The binder covered a mostly helical surface of the putative HNH nuclease YajD from Bacillota, rich in arginine and lysine, and reached onto the tail that ends the target chain.

The target sequence, which may represent a single domain, was: MTTEEIRLLIANGRIDKFYNRGAWRRKSKQILKRDNNECQIHKRRGKYARARNVHHIKELKDFPEFAYDDENLEAVCIQCHNKLHPEKLERLMKKEKKFINEERW

The starting design was an 84-residue minibinder with four helices: SKKERILQLIRILRDQARQKIRETGSEQDKANYQQGILYLRLLYSFVKHNDKEGASEIITSIMKTLIFFDDLPPLAARIAEELH

In silico complex, binder last:
Amino acid sequence: MTTEEIRLLIANGRIDKFYNRGAWRRKSKQILKRDNNECQIHKRRGKYARARNVHHIKELKDFPEFAYDDENLEAVCIQCHNKLHPEKLERLMKKEKKFINEERW
Amino acid sequence: SKKERILQLIRILRDQARQKIRETGSEQDKANYQQGILYLRLLYSFVKHNDKEGASEIITSIMKTLIFFDDLPPLAARIAEELH
């Protein structure tokens, strides 16, 4: 996927399509292998957690030209990945609380 | 309807995640599936209440973080196409 295609996805609110592409999934597997399935955030703190994800060090939204750059990618665990953007999850949970939920989860 | 089918599929995936939690010996994997259930709950709620913006945001989070949850990314992609 080209930088201009990624910019179009961002402008159209469709960045979900980037993460769903085979090229991104293949790159993610390569980075997980490079990083030995180790969360790099935990590793820098002298700890271990299994990584299952890869994230962009420089955000995709701001640096689409580095989308597939190996130096801009590192393996992370899901918990660290979620902590990188805590405001989004908190806002979505608040938004959900405003609904009347009839079904128990 | 399409909405009812999608809501049913979300519940099925929740139940599958609950089963995976019971089966796993790994505390990290349990935590990962518990996160998946949280995202499924949010997705269910936004789809049920026709909140397209909320649904789109949680779909992006699913695609970024829950690749290991085999059937969830395809369902989320299907929902995304129906929103647009």
């Amino acid at each position: 996927m080209t930088t201009e295609e990624i910019r179009l996805l961002i402008a159209n609110g469709r960045i979900d399509k980037f993460y769903n592409r085979g090229a991104w999934r293949r790159k993610s597997k390569q980075i997980l292998k490079r990083d030995n399935n180790e969360c790099q955030i935990h590793k820098r703190r002298g700890k271990y957690a299994r990584a299952r994800n890869v994230h962009h060090i420089k955000e995709l939204k701001d640096f689409p030209e580095f989308a597939y750059d190996d130096e801009n990618l590192e393996a992370v665990c899901i918990q660290c990945h979620n902590k990188l953007h805590p405001e989004k999850l908190e806002r979505l949970m608040k938004k959900e609380k405003k609904f009347i939920n009839e079904e128990r989860w | 309807s399409k909405k009812e089918r999608i809501l049913q599929l979300i519940r099925i995936l929740r139940d599958q995640a609950r089963q995976k939690i019971r089966e796993t010996g790994s505390e990290q994997d349990k935590a990962n599936y518990q996160q998946g259930i949280l995202y499924l709950r949010l997705l269910y709620s936004f789809v049920k209440h026709n909140d397209k913006e909320g649904a789109s945001e949680i779909i992006t989070s699913i695609m970024k973080t829950l690749i290991f949850f085999d059937d969830l990314p395809p369902l989320a992609a299907r929902i995304a196409e129906e929103l647009h």

Structures and binding effects alike came from computational prediction, so they are plausible estimates and not measurements. Each variant was built on, and compared with, the best design so far, called the working design. Edits always refer to binder residues.

N32D changed an asparagine in helix 2 that lay against target I78 and hydrogen-bonded to target Q79. The edit probably left the binder holding the target more tightly, by prediction, and it was kept. D32 stayed against I78 and formed a salt bridge with target R52. Aspartate is nearly the same size as asparagine, so the gain plausibly came from placing a negative charge beside the arginine.

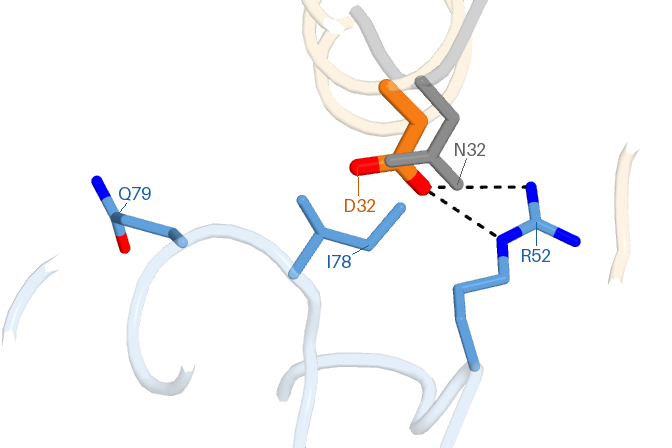
N32D is shown with target R52, I78 and Q79, with the old side chain in gray, the new one in orange and target residues in blue. Dashes in these pictures mark polar contacts in a single prediction; the text follows the consensus of the predictions, so the two can differ.

G54S/K64E altered helix 3, where G54 grazed target L92 and K95, and K64 rested on target Y19. Our model suggested that the pair enhanced recognition of the target, and both edits were carried forward. S54 hydrogen-bonded to K95, while E64 hydrogen-bonded to Y19 and packed against it and target H81. Either new bond, or the removal of a positive charge facing a basic surface, could have helped.

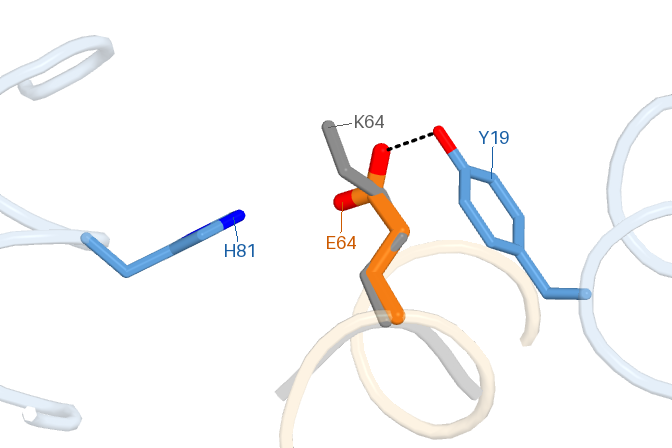
K64E is shown with target Y19 and H81.

Q35D/T65I/L66F/P73F spanned helices 2 to 4. Q35 lay on target I78, T65 met target H81 and bonded through its backbone to target N53, and L66 and P73 only brushed target I78 and R25, respectively. This variant's predicted binding outperformed the working design, which it replaced. D35 added a hydrogen bond to target N82, I65 and F66 both packed on I78, and F73 met target N20. Fuller hydrophobic cover of I78 was a plausible cause, although no single edit could be credited.

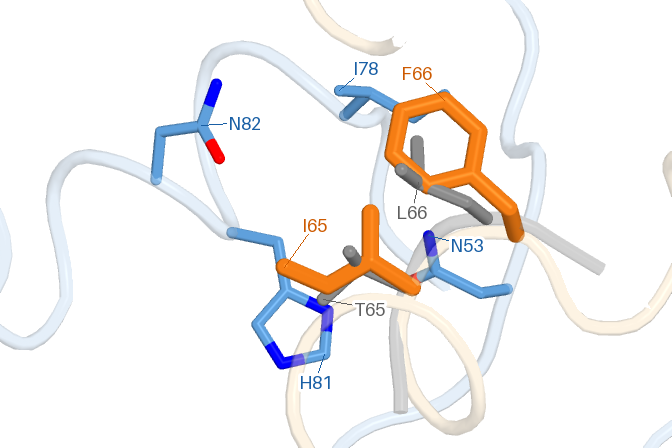
T65I and L66F are shown with target N53, I78, H81 and N82.

I67M/A80M changed a loop isoleucine that lay on target R25 and bonded to it through the backbone, and a helix 4 alanine that sat against target D16. The pair probably weakened binding greatly, according to the prediction, and was discarded. M67 preserved the R25 contacts, but M80 left D16 and only skimmed target N20. Binder D35 and Y39 also lost contacts with target N82, suggesting that the longer side chains disturbed the fit some distance away.

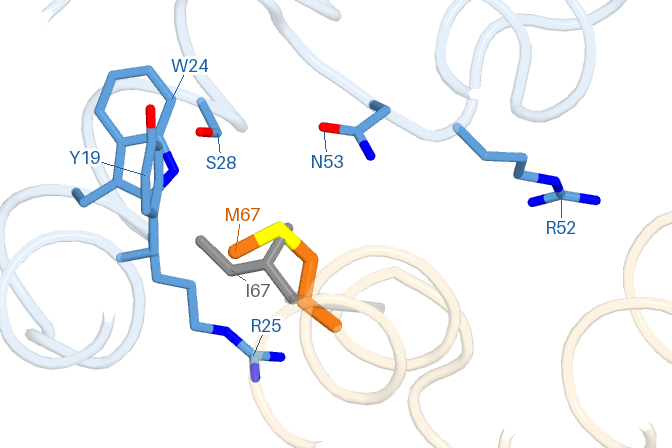
I67M is shown with target Y19, W24, R25, S28, R52 and N53.

I10A/I67M combined the same loop edit, at target R25, with a change to a helix 1 isoleucine that packed on target W105. Our model suggested that this severely hindered recognition, and neither edit was kept. A10 scarcely reached W105, and M67 now lay on target Y19 and W24. Binder D32 lost its bridge to target R52, and binder D35 its contacts with target I78 and N82. Two large losses sharing I67M cast suspicion on it, but reduced packing on the tryptophan could also have contributed.

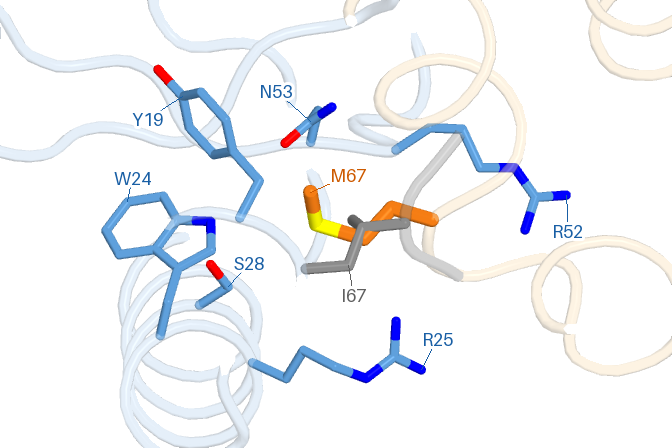
I67M is shown among target Y19, W24, R25, S28, R52 and N53.

T24S/G36Q changed a loop threonine and a helix 2 glycine, neither in steady contact with the target. The variant's computed binding surpassed that of the working design, and both edits were adopted. The new residues made no lasting contact either, so the interface did not explain the gain. Replacing a flexible glycine may have steadied the helix.

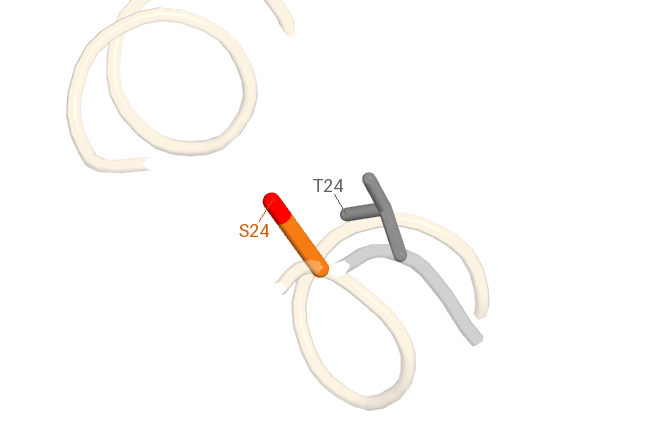
T24S is shown, with no target residue close enough to be drawn.

A31K replaced a helix 2 alanine that was in marginal contact with target Q79. The binder was expected to hold the target about as tightly as before, and the edit was not retained. K31 likewise only grazed Q79, apparently gaining no partner for its charge.

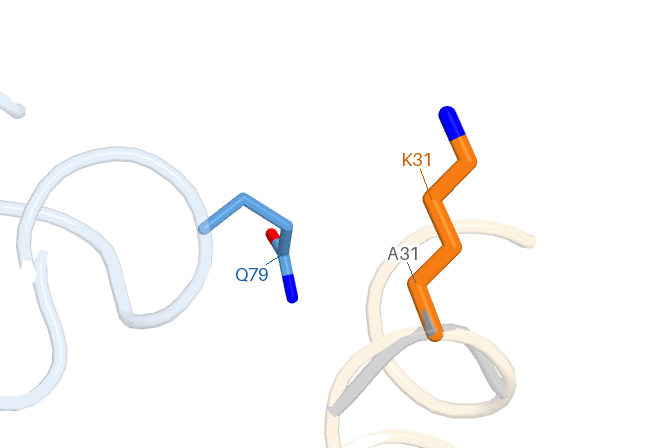
A31K is shown with target Q79.

R14F/A31Q/F68A/F73N altered several separate sites. Binder R14 formed a salt bridge with target E103, bonded to the backbone of target R104 and lay on target W105. A31 brushed target Q79, F68 rested on target R25, S28, K29 and L32, and F73 met target N20. Our model suggested sharply impaired recognition, and the set was rejected. F14 had no steady contact, A68 met only target R52, and Q31 and N73 merely skimmed the surface. Losing the arginine's grip on the tail and the aromatic packing probably both mattered, but their shares could not be separated.

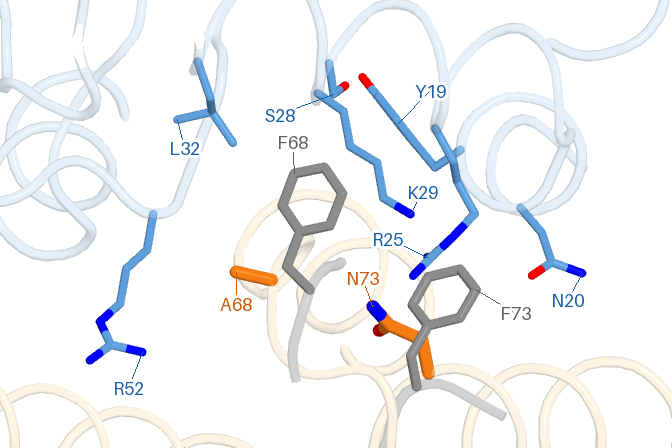
F68A and F73N are shown with target Y19, N20, R25, S28, K29, L32 and R52.

S54T/E57S changed helix 3 residues that made a hydrogen bond to target K95 and a salt bridge to target R91, respectively. Predicted binding paralleled the working design, which stayed in place. T54 preserved the hydroxyl and its bond, whereas S57 gave up the bridge and only grazed target K88. The R91 bridge therefore seemed dispensable.

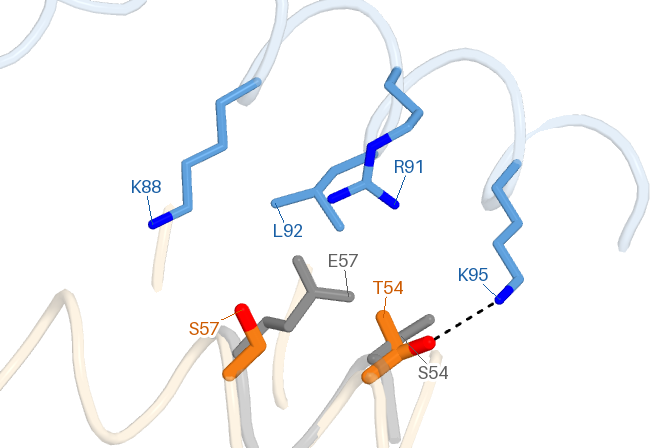
S54T and E57S are shown with target K88, R91, L92 and K95.

D35E/E57W replaced the aspartate that lay on target I78 and bonded to target Q79 and N82, along with the glutamate paired with target R91. Predicted affinity was probably little changed, and the edits were set aside. E35 kept I78 and N82, while W57 spread over target K88, L89 and L92. The added packing may have been offset by lost polar contacts, including that of binder S61 with K88.

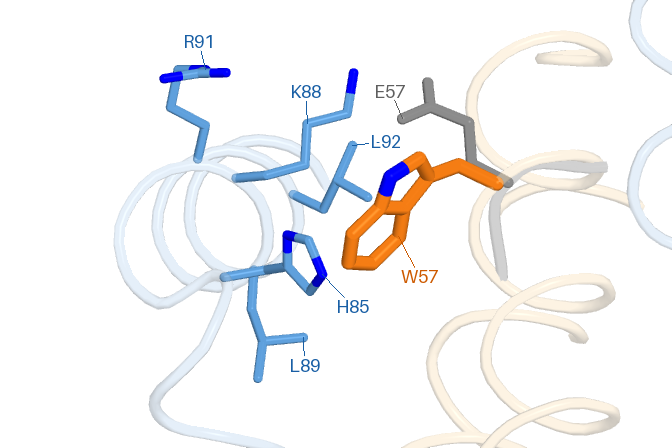
E57W is shown with target H85, K88, L89, R91 and L92.

E57M/E64I exchanged two helix 3 glutamates, one bridging to target R91 and the other packing on target Y19 and H81 and hydrogen-bonding to H81. Our model suggested that the pair hindered recognition, and it was dropped. M57 lay on target K88 and L92. I64 kept Y19 and gained a backbone bond to target N53, but lost H81. Since position 57 had tolerated very different residues, the branched isoleucine at 64 was the likelier cause.

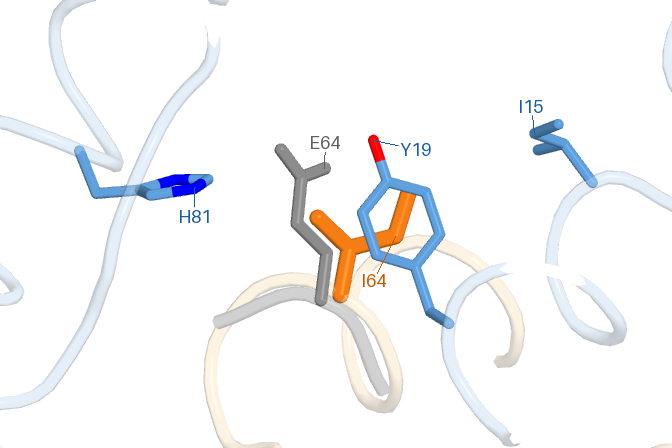
E64I is shown with target I15, Y19 and H81.

E64M/H84Q changed the same glutamate at target Y19 and H81, and the binder's terminal histidine, which packed on and hydrogen-bonded to target R14. The variant's modelled binding matched the working design and did not displace it. Both new residues kept the packing but lost the hydrogen bonds. Reaching both Y19 and H81 thus appeared more important at position 64 than carrying a charge.

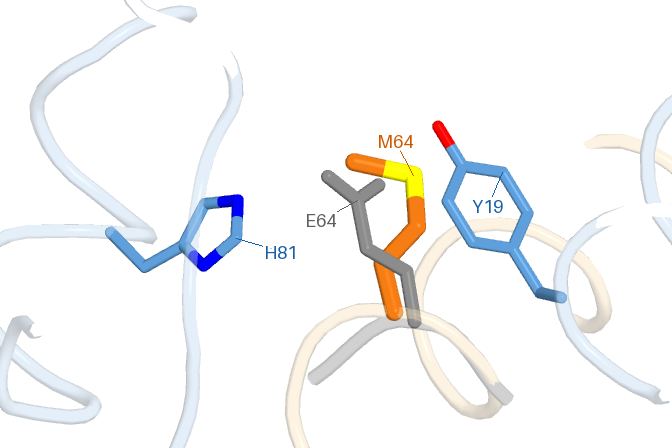
E64M is shown with target Y19 and H81.

Y39F removed the hydroxyl from a helix 2 tyrosine that hydrogen-bonded to target N82 and lay against it and target L89. The binder was predicted to bind about as tightly, and tyrosine was retained. F39 packed on the same residues without the hydrogen bond, implying that the ring supplied most of this position's contribution.

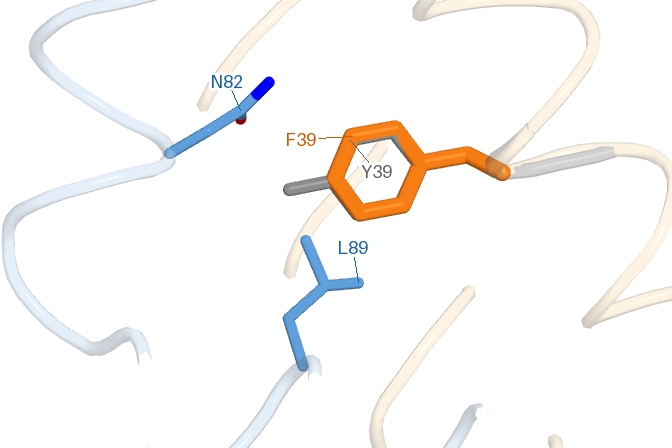
Y39F is shown with target N82 and L89.

D35E/E81D lengthened the acid at target I78, Q79 and N82, and shortened a helix 4 acid that bridged to target R14 near the like-charged target D16. Our model suggested no appreciable effect on recognition, and the working design stood. E35 again kept I78 and N82 but not Q79, and D81 kept both the bridge and the unfavorable neighbor. Either acid appeared to serve at each site.

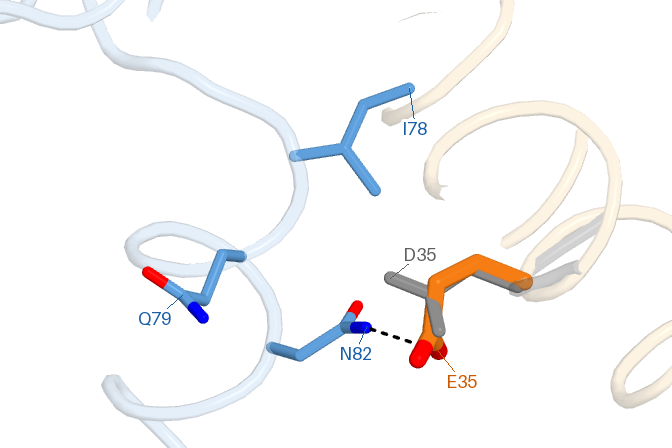
D35E is shown with target I78, Q79 and N82.

T60L/E64D changed a helix 3 threonine lying on target I15 and Y19, and the glutamate engaging target Y19 and H81. Computed binding was on a par with the working design, so neither edit was adopted. L60 extended its packing to target D16. D64 no longer packed on H81 but still hydrogen-bonded to it, which may have been enough to hold that site.

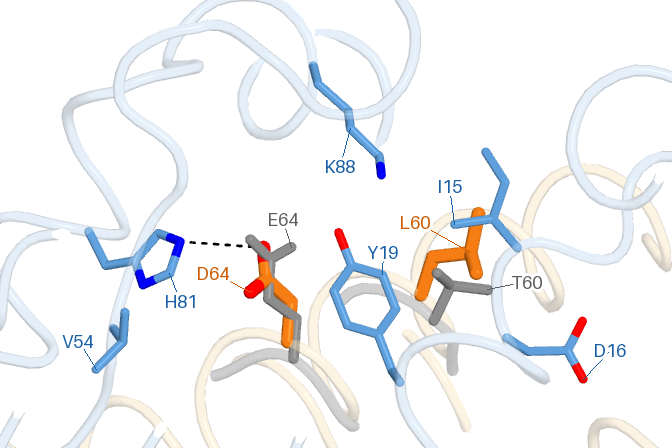
T60L and E64D are shown with target I15, D16, Y19, V54, H81 and K88.

E64M/I67W replaced the glutamate at target Y19 and H81 and the loop isoleucine at target R25. The pair probably left the binder far weaker, by prediction, and was rejected. M64 still reached Y19 and H81. W67 lay on target R25, S28, K29 and L32, the patch previously held by binder F68, which lost its packing on R25, S28 and K29. Because E64M had been tolerated in another pairing, displacement of F68 by the bulky tryptophan was the likely cause.

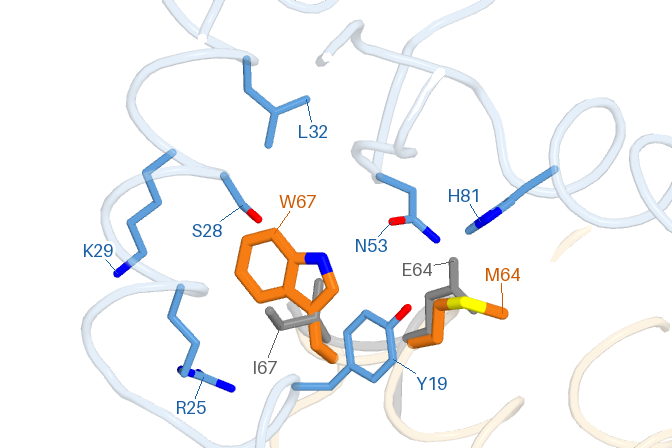
E64M and I67W are shown with target Y19, R25, S28, K29, L32, N53 and H81.

I10R/S54G/E64Q/E81A changed residues that contacted, in order, target W105, K95, the Y19 and H81 pair, and R14. Our model suggested poorer recognition, and the set was not kept. Q64 preserved the glutamate's contacts, but R10 and A81 had no steady partner and G54 lost the bond to K95. Binder R14 and L40 also came off W105. The loss thus more plausibly arose outside position 64, perhaps from loosened packing around the target's tryptophan.

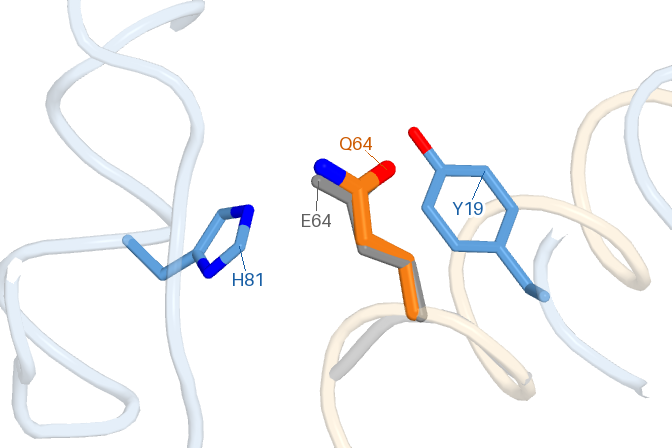
E64Q is shown with target Y19 and H81.

D35E/I37L/S56P/I65Y altered helices 2 and 3. D35 engaged target I78, Q79 and N82, while I37 and S56 only brushed target W105 and G13, respectively. I65 packed on target I78 and H81 and made a backbone bond to target N53. Predicted binding paralleled the working design, which remained unchanged. E35 lost Q79, L37 stayed marginal and P56 had no steady contact. Y65 kept H81 and N53 and traded I78 for a hydrogen bond to target K88, apparently a roughly even exchange.

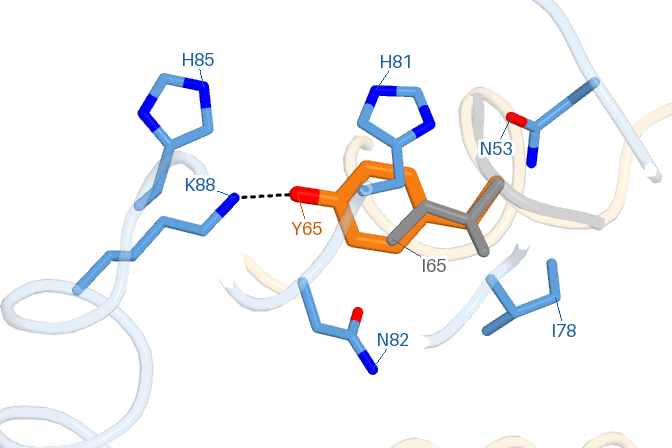
I65Y is shown with target N53, I78, H81, N82, H85 and K88.

The best design overall was the one reached with T24S/G36Q, carrying T24S/N32D/Q35D/G36Q/G54S/K64E/T65I/L66F/P73F. Its predicted binding was far better than that of the starting design, and its interface was modelled with confidence.

Its sequence was: SKKERILQLIRILRDQARQKIRESGSEQDKADYQDQILYLRLLYSFVKHNDKESASEIITSIMEIFIFFDDLFPLAARIAEELH

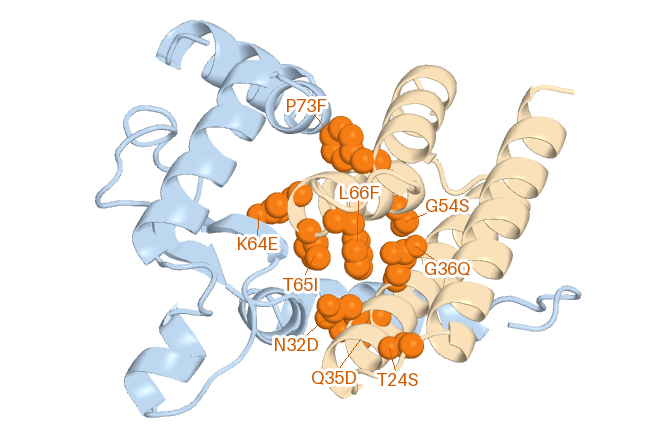
The whole final complex is shown with the target in pale blue, the binder in pale orange and side chains that differ from the start as orange spheres.

Taken together, the predictions favored a binder that met this basic surface with well-placed acids and covered its nonpolar patches. The clearest single gain was aspartate at binder position 32, facing target R52. Around it, the favored arrangement had either acid at 35 beside target N82, an aromatic ring at 39 against target L89, and large side chains at 65 and 66 near target H81 and I78. Position 64 accepted glutamate, aspartate or methionine, each engaging both target Y19 and H81, and position 54 suited a small hydroxyl residue facing target K95. Binder L42 and F46 covered the target stretch from L92 to F99, although they were never varied. Positions 31 and 57 were tolerant but offered no gain.

The predictions also favored keeping binder I10 and R14 against the target tail at E103 to W105, and binder I67 and F68 against the target helix bearing R25. Every variant that changed one of these fared worse, although always with other edits present. The changes to avoid were therefore longer or bulkier residues at 67, loss of the ring at 68, isoleucine at 64, and anything that uncovered target W105.